The target was ferredoxin from Bacillaceae.

Target sequence: MVYQIHIGGEIFSCGESVDLLKAARSHQVKIPYGCANGGCGMCKVKIQKGEYKIGLCSKGALSDEERQQGYVLACKTYPLSHLIGDLVE

Starting nanobody (VHH), numbered sequentially rather than by an antibody scheme: QLQLVESGGGLVQAGGSLRLSCTASGSAYLMGWFRQGPGKEREFVASIYVRSGSTYYADSVKGRFTISRDNAKNTLYLQMNSLKSEDTAVYYCAAFSRTSSGKVEHHWGKGTRVTVSS

Backbone model:
């Protein structure tokens, strides 16, 4: 399935097997990133609506409390539905 | 429109220290340091969220480098200790701002060269 992703003022398509950061980059949507491997925290977003799967992230980059509150790292997040979210801060 | 001016690079012996500075002309929500070594791609070094102060580091620099910010001076710092020849690179200050529509703009300084001799 391919879903529509709304993050901040950007809209892009993302397949369910592609992480949000890779999909954003392929659509010229700028999400900050550093290492792109779950350790750097620069690609953090908050998902407000929708379902998603999260890959492995260090707790320093994404705490358990943040995960429970809908924070994700775009480089380790895969959509299971259309998503609505925003950049942190 | 946001301007970033780096300083503090130079030649230093392995095991030595340097402090990089980057003064910003405007506001950003996320700032960081990246570097590009000879013949290599640009890589992440460290970042800081301006409001929360949360910091993140590449594994290769953890314990040796410290990112910080002086909010009053709108200045980003990178304290580099225990320098290795592998740290030789042009170091770039980066800032990430948001437009009124919520999109992200990336801003880069021109870089400051750090050379670590053995």
């Amino acid at each position: 399935m391919v879903y529509q992703i709304h993050i901040g003022g950007e809209i892009f398509s993302c397949g369910e097997s592609v992480d949000l950061l890779k999909a954003a980059r392929s659509h010229q949507v700028k999400i900050p990133y550093g290492c792109a491997n779950g350790g750097c925290g620069m690609c953090k977003v908050k998902i407000q609506k929708g379902e998603y799967k999260i890959g492995l992230c260090s707790k320093g980059a994404l705490s358990d409390e943040e995960r429970q509150q809908g924070y994700v790292l775009a480089c380790k997040t895969y959509p299971l539905s259309h998503l609505i979210g925003d950049l942190v801060e | 429109q946001l301007q970033l001016v780096e300083s503090g690079g130079g030649l230093v012996q392995a095991g030595g220290s340097l402090r990089l500075s980057c003064t910003a002309s405007g506001s950003a929500y996320l700032m960081g340091w990246f570097r590009q070594g000879p013949g290599k791609e640009r890589e992440f070094v460290a970042s800081i969220y301006v409001r929360s102060g949360s910091t993140y580091y590449a594994d290769s620099v953890k314990g040796r480098f410290t990112i910080s910010r002086d909010n009053a001076k709108n200045t980003l710092y990178l304290q580099m200790n225990s320098l290795k020849s592998e740290d030789t690179a042009v170091y770039y200050c980066a800032a990430f701002s948001r437009t009124s529509s919520g999109k992200v703009e990336h801003h880069w300084g021109k870089g400051t060269r750090v050379t670590v001799s053995s």

All structures and binding effects here are computed predictions that would need testing in the lab.

## Candidate 1: K103T

K103T left predicted affinity essentially unchanged, so the starting design was retained. The binder's Lys103 rested against the target's Glu10 without forming a salt bridge, and threonine kept that contact, suggesting the positive charge contributed little. Elsewhere, binder Tyr56 reached target Gly60 and binder His106 hydrogen-bonded to the backbone of target Lys30, with no net benefit.

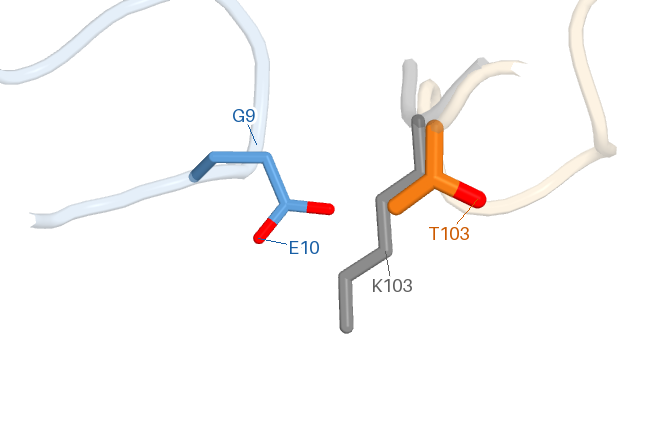
K103T near target Gly9 and Glu10, with the old side chain in gray, the new one in orange and target residues in blue. These views use one predicted model apiece and draw its polar contacts as dashes; the text goes by what most predictions agree on, which may be fewer bonds.

## Candidate 2: S47L

With S47L, predicted affinity fell sharply. The binder's small Ser47 had sat against target Met42, which was also surrounded by binder residues such as Leu30, Phe34 and Phe44. The leucine variant could not be placed reliably on the target, perhaps because this crowded spot had no room for a larger side chain.

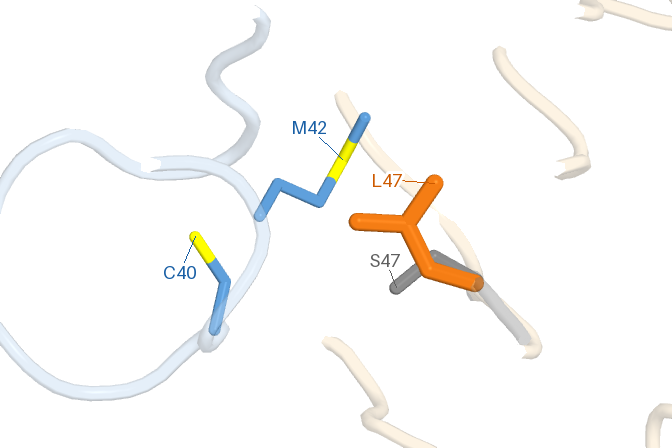
S47L with target Cys40 and Met42, the variant superimposed on the earlier design's pose.

## Candidate 3: Y29R

Y29R produced a large predicted loss. The binder's Tyr29 had lain against target Glu89, so arginine might look like a natural salt-bridge partner, but no dependable binding arrangement emerged. The broad face of the ring may have mattered more than an opposite charge.

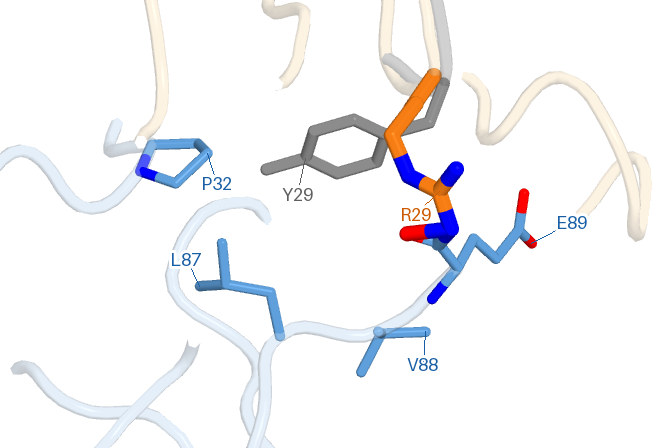
Y29R beside target Pro32, Leu87, Val88 and Glu89.

## Candidate 4: F96Y

The F96Y variant was predicted to bind more tightly and became the best design so far. Like phenylalanine, the binder's new Tyr96 covered target Pro32 and Met42, while binder Val104 picked up a contact with target Lys30. The added hydroxyl made no hydrogen bond to the target, so the contacts did not clearly explain the gain.

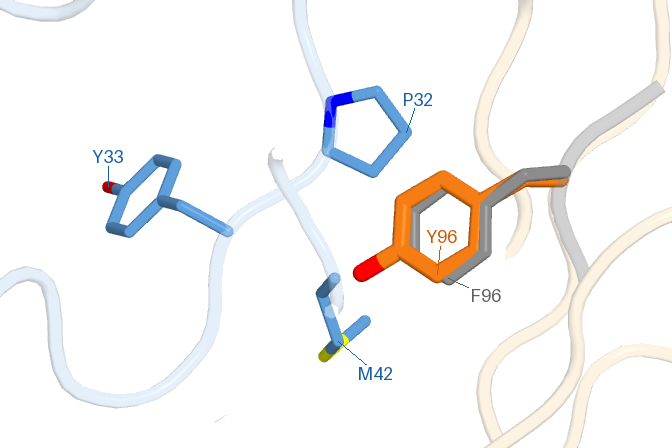
F96Y with target Pro32, Tyr33 and Met42.

## Candidate 5: Y29I

Adding Y29I to the F96Y design lowered predicted affinity. Where the binder's tyrosine had leaned on target Glu89, isoleucine only grazed Leu87, Val88 and Glu89. A shorter, branched side chain probably could not span the gap to the target's C-terminal end.

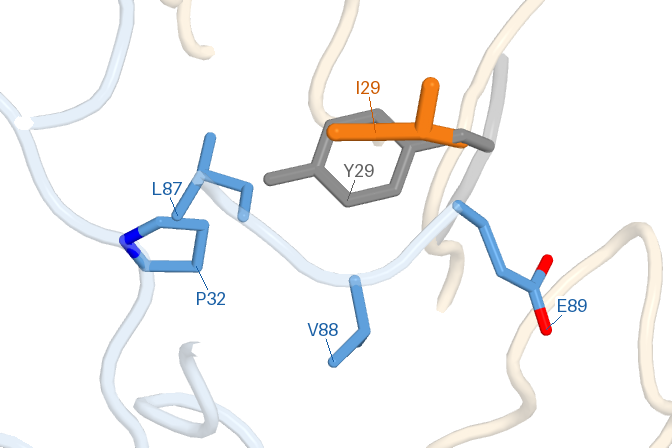
Y29I alongside target Pro32, Leu87, Val88 and Glu89.

## Candidate 6: R98N

R98N was predicted to destabilize the complex. The binder's Arg98 had formed salt bridges with target Asp86 and Glu89 while lying against Leu87. Asparagine, shorter and neutral, kept only a faint contact with Leu87. A new backbone hydrogen bond between binder Gly102 and target Gly9 apparently did not make up for the lost charge pairing.

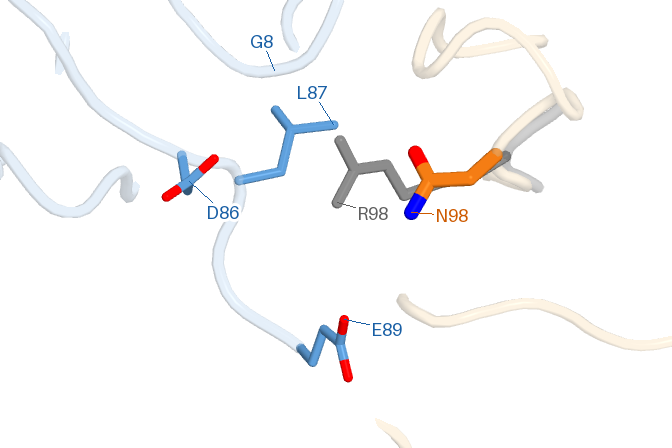
R98N with target Gly8, Asp86, Leu87 and Glu89.

## Candidate 7: R98L

Predicted affinity was much lower with R98L. Leucine might have been expected to preserve the nonpolar contact with target Leu87, but it found no lasting partner on the target, and the salt bridges to Asp86 and Glu89 were gone. Hydrophobicity alone seemed a poor match for this acidic patch.

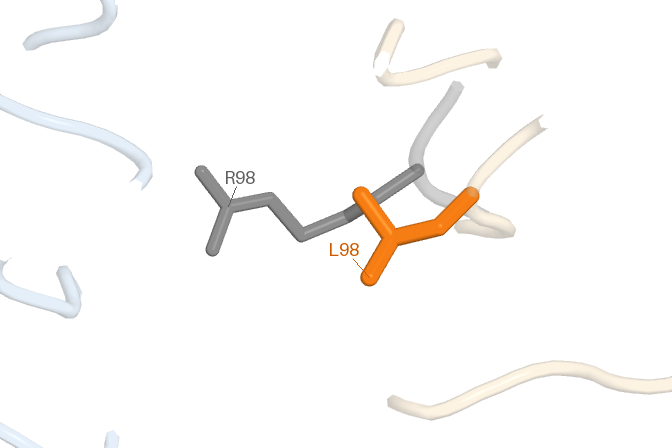
R98L, with the old binder superimposed on the new pose and no target residue near enough to draw.

## Candidate 8: R98V

R98V also caused a large predicted loss. Valine had neither the charge nor the length that let the binder's arginine engage target Asp86 and Glu89, and the modelled complex was too uncertain for its contacts to be read. This again suggested that the position needed a long, basic side chain.

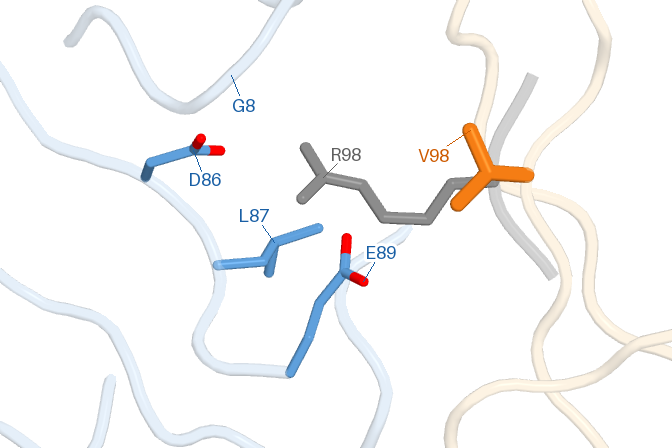
R98V overlaid on the earlier design's pose, with target Gly8, Asp86, Leu87 and Glu89.

## Candidate 9: R98K

The R98K variant was predicted to bind more weakly. Lysine retained the contact with target Leu87 and the salt bridge to Glu89, but lost the bridge to Asp86. Arginine's wide guanidinium group could probably serve both carboxylates in a way that lysine's compact amine could not, and the binder kept Arg98.

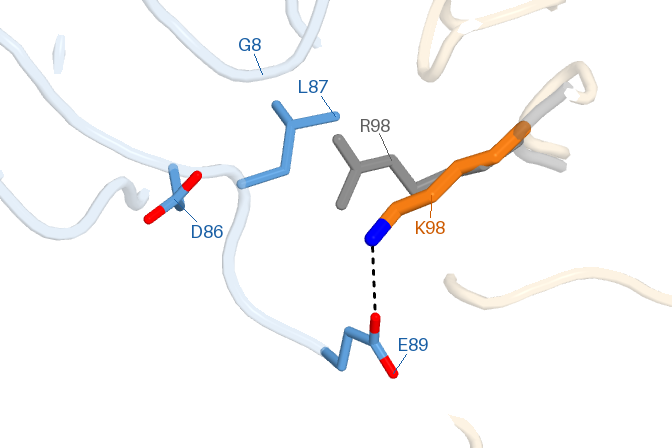
R98K beside target Gly8, Asp86, Leu87 and Glu89.

## Candidate 10: Y49F

Predicted affinity rose with Y49F, which joined F96Y in the best design so far. The binder's Tyr49 had hydrogen-bonded to the backbone of target Gly41 and Met42. Phenylalanine gave up that bonding and settled against the same residues, still touching Glu89.

An interface hydroxyl has to shed water before it can bond to a partner, so its net contribution can be small. Here, close nonpolar contact may have been worth more.

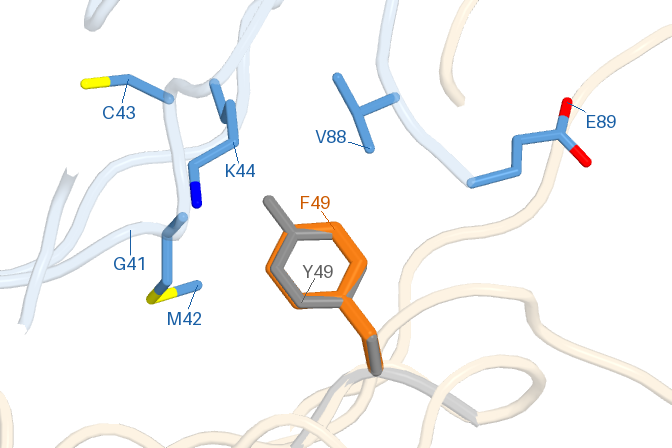
Y49F among target Gly41, Met42, Cys43, Lys44, Val88 and Glu89.

## Candidate 11: L30F

L30F was predicted to destabilize the complex severely. The binder's Leu30 had fitted against target Pro32 and Met42, whereas the phenylalanine variant had no well-defined position on the target. Since both side chains are hydrophobic, the likelier problem was the size and rigidity of the ring.

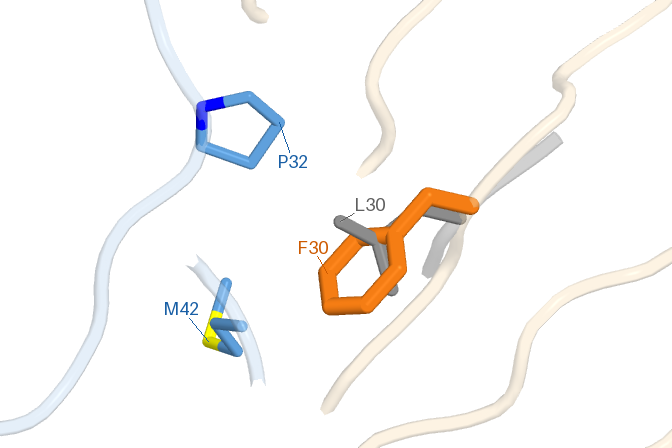
L30F next to target Pro32 and Met42.

## Candidate 12: Y29L

Y29L sent predicted affinity steeply down. Leucine hardly reached target Glu89, the tyrosine's partner. Binder Phe49 gained a contact with target Val88, and binder Arg51 with target Glu89, but these did not compensate. As with isoleucine, an aliphatic chain seemed unable to stand in for the ring.

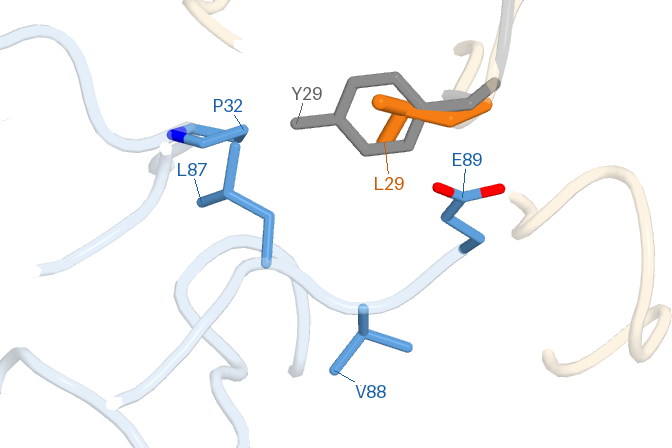
Y29L with target Pro32, Leu87, Val88 and Glu89.

## Candidate 13: Y56Q

Y56Q brought a predicted loss. The binder's Tyr56 had stretched across target Cys40, Gly41 and Ala61 and hydrogen-bonded to Lys44. Glutamine held on to Cys40 and Gly41 only.

Binder Phe34 also lost target Gly34, and binder Phe49 left target Gly41 and Met42, although new contacts appeared at target Val88 and Glu89. The tyrosine may therefore have helped seat the neighboring aromatic residues too.

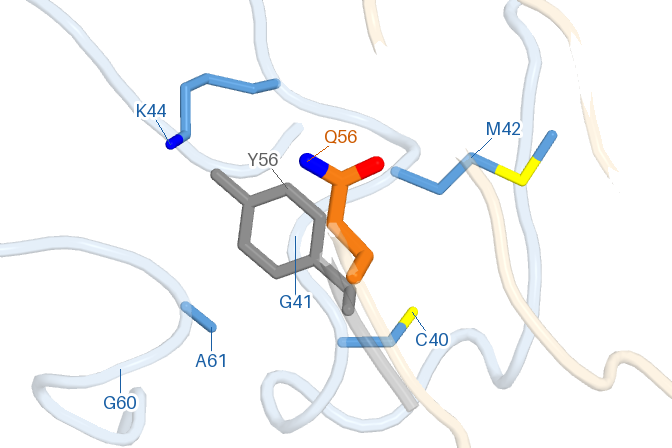
Y56Q among target Cys40, Gly41, Met42, Lys44, Gly60 and Ala61.

## Candidate 14: H106E

H106E was predicted to stabilize the complex and was carried forward with Y49F and F96Y. The binder's His106 had touched target Lys30 in the starting design but by this stage had no consistent contact. Glutamate lay against Lys30 and formed a salt bridge with it. Giving that lysine a negative partner in place of a mostly neutral one plausibly explained the gain.

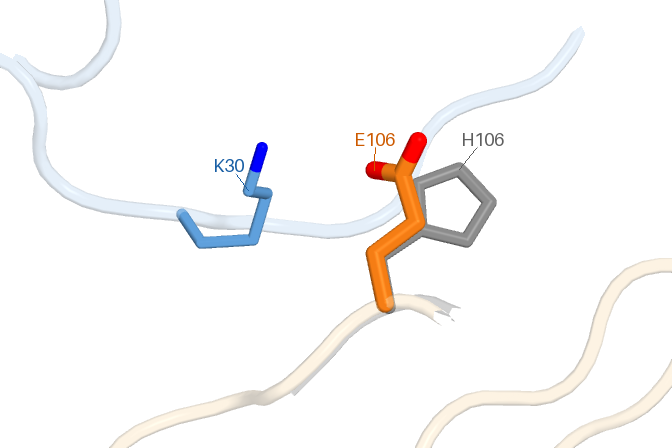
H106E with target Lys30.

## Candidate 15: Y29K

With Y29K, the nanobody was predicted to bind far more weakly. Lysine still touched target Glu89 but formed no salt bridge. Packing was also lost between binder Arg98 and target Glu89, and between binder Glu106 and target Lys30. Simply reaching Glu89 seemed insufficient, and the losses with both basic and aliphatic replacements pointed to a role for tyrosine's shape.

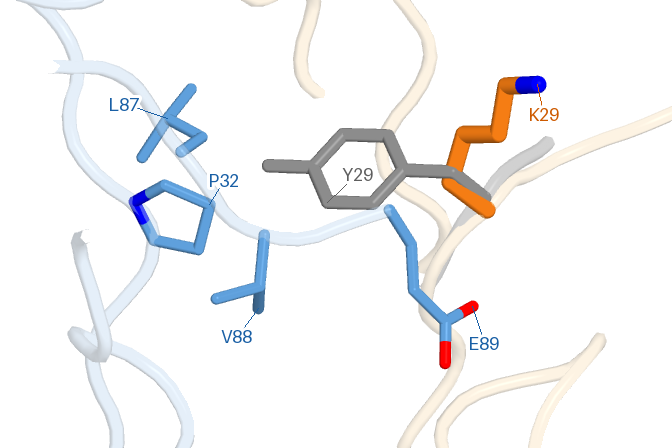
Y29K near target Pro32, Leu87, Val88 and Glu89.

## Candidate 16: L30R

Predicted affinity fell a long way with L30R. Arginine kept the leucine's contacts with target Pro32 and Met42 and added hydrogen bonds to the backbone of Met42 and Val88. However, binder Phe34 and Phe49 both came away from target Met42, and Phe49 also lost target Glu89. A bulky, charged group in this hydrophobic cluster probably cost more than its hydrogen bonds returned.

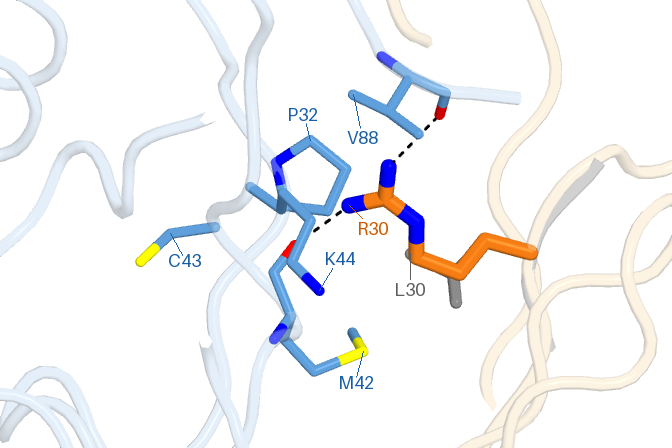
L30R with target Pro32, Met42, Cys43, Lys44 and Val88.

## Candidate 17: S101Y

S101Y made no appreciable difference to predicted affinity and was not kept. The binder's Ser101 had only brushed target Gly9, while Tyr101 formed a backbone-to-backbone hydrogen bond with it. That bond did not involve the ring, which suggested that the side chain contributed little at this peripheral position.

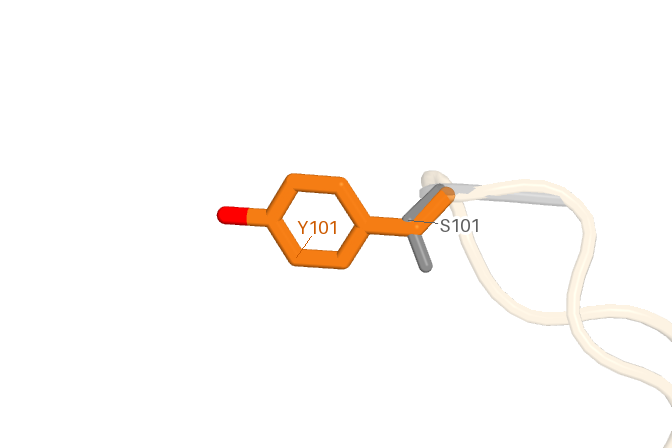
S101Y, with no target residue close enough to be shown.

## Candidate 18: Y96F

The reversion Y96F left predicted affinity about level, and Tyr96 stayed. Either ring covered target Pro32 and Met42, although with phenylalanine the salt bridge from binder Glu106 to target Lys30 disappeared. The contacts did not explain why that loss went unpenalized. Tyrosine's earlier advantage may have depended on the surrounding sequence, which now included Y49F and H106E.

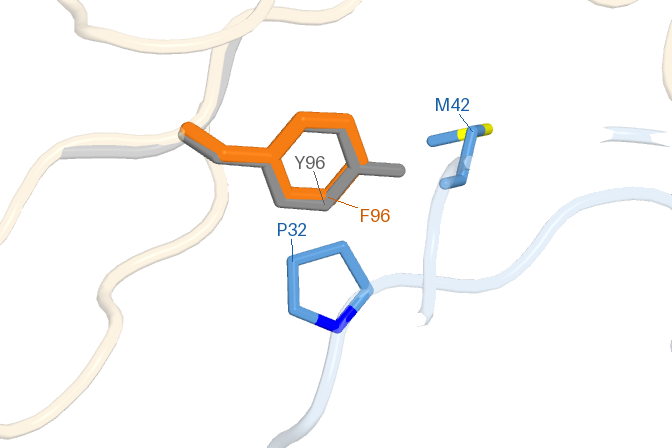
Y96F beside target Pro32 and Met42.

## Candidate 19: V104E

V104E led to much lower predicted affinity. The binder's Val104 had nestled against target Lys30 and Pro32, and the glutamate variant yielded no trustworthy complex. Despite the nearby lysine, this position probably faced the nonpolar surface of its stem and the proline ring, a costly place to bury a carboxylate.

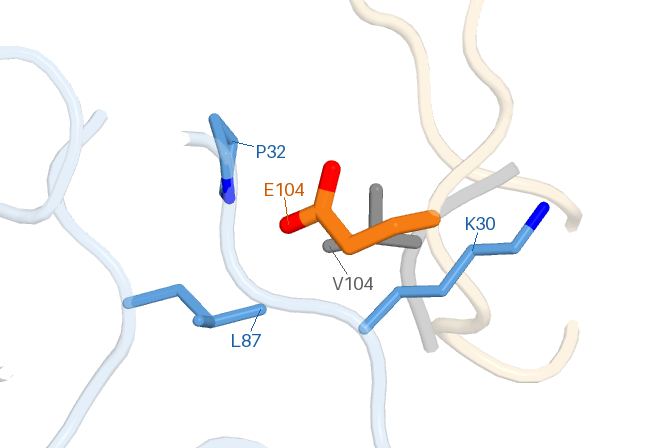
V104E with target Lys30, Pro32 and Leu87.

## The final design

The best design overall carried Y49F/F96Y/H106E. It was predicted to bind far more tightly than the starting nanobody, and its interface was modelled with confidence.

Final sequence: QLQLVESGGGLVQAGGSLRLSCTASGSAYLMGWFRQGPGKEREFVASIFVRSGSTYYADSVKGRFTISRDNAKNTLYLQMNSLKSEDTAVYYCAAYSRTSSGKVEEHWGKGTRVTVSS

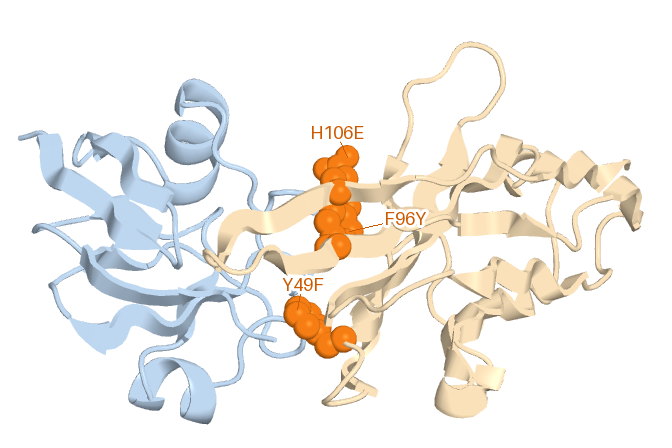
The whole final complex, with the target in pale blue, the binder in pale orange and the Y49F/F96Y/H106E side chains as orange spheres.

## What this target wants from a binder

The predictions favored a snug, mostly hydrophobic cluster around target Met42 and Pro32. On the binder, that meant leucine at 30, a small serine at 47, phenylalanine rather than tyrosine at 49, and either of those rings at 96. Binder Phe34 and Phe44 also lined this patch but were never mutated. On its flanks, the preferred binder residues were the nonpolar Val104 and Tyr56, which combined ring packing with a hydrogen bond to target Lys44.

Around that core, the predictions favored precisely placed charges: arginine at binder position 98 for target Asp86 and Glu89, and glutamate at 106 for target Lys30. Binder Tyr29, against target Glu89, outperformed every replacement tried, whereas positions 101 and 103 each tolerated the mutation tested.

The changes to avoid, by these predictions, were extra bulk at binder positions 30 and 47, charge at 30 or 104, loss of the ring at 29 or 56, and replacement of Arg98. Additional hydrogen bonds were a poor trade when they came at the expense of packing around the target's Met42.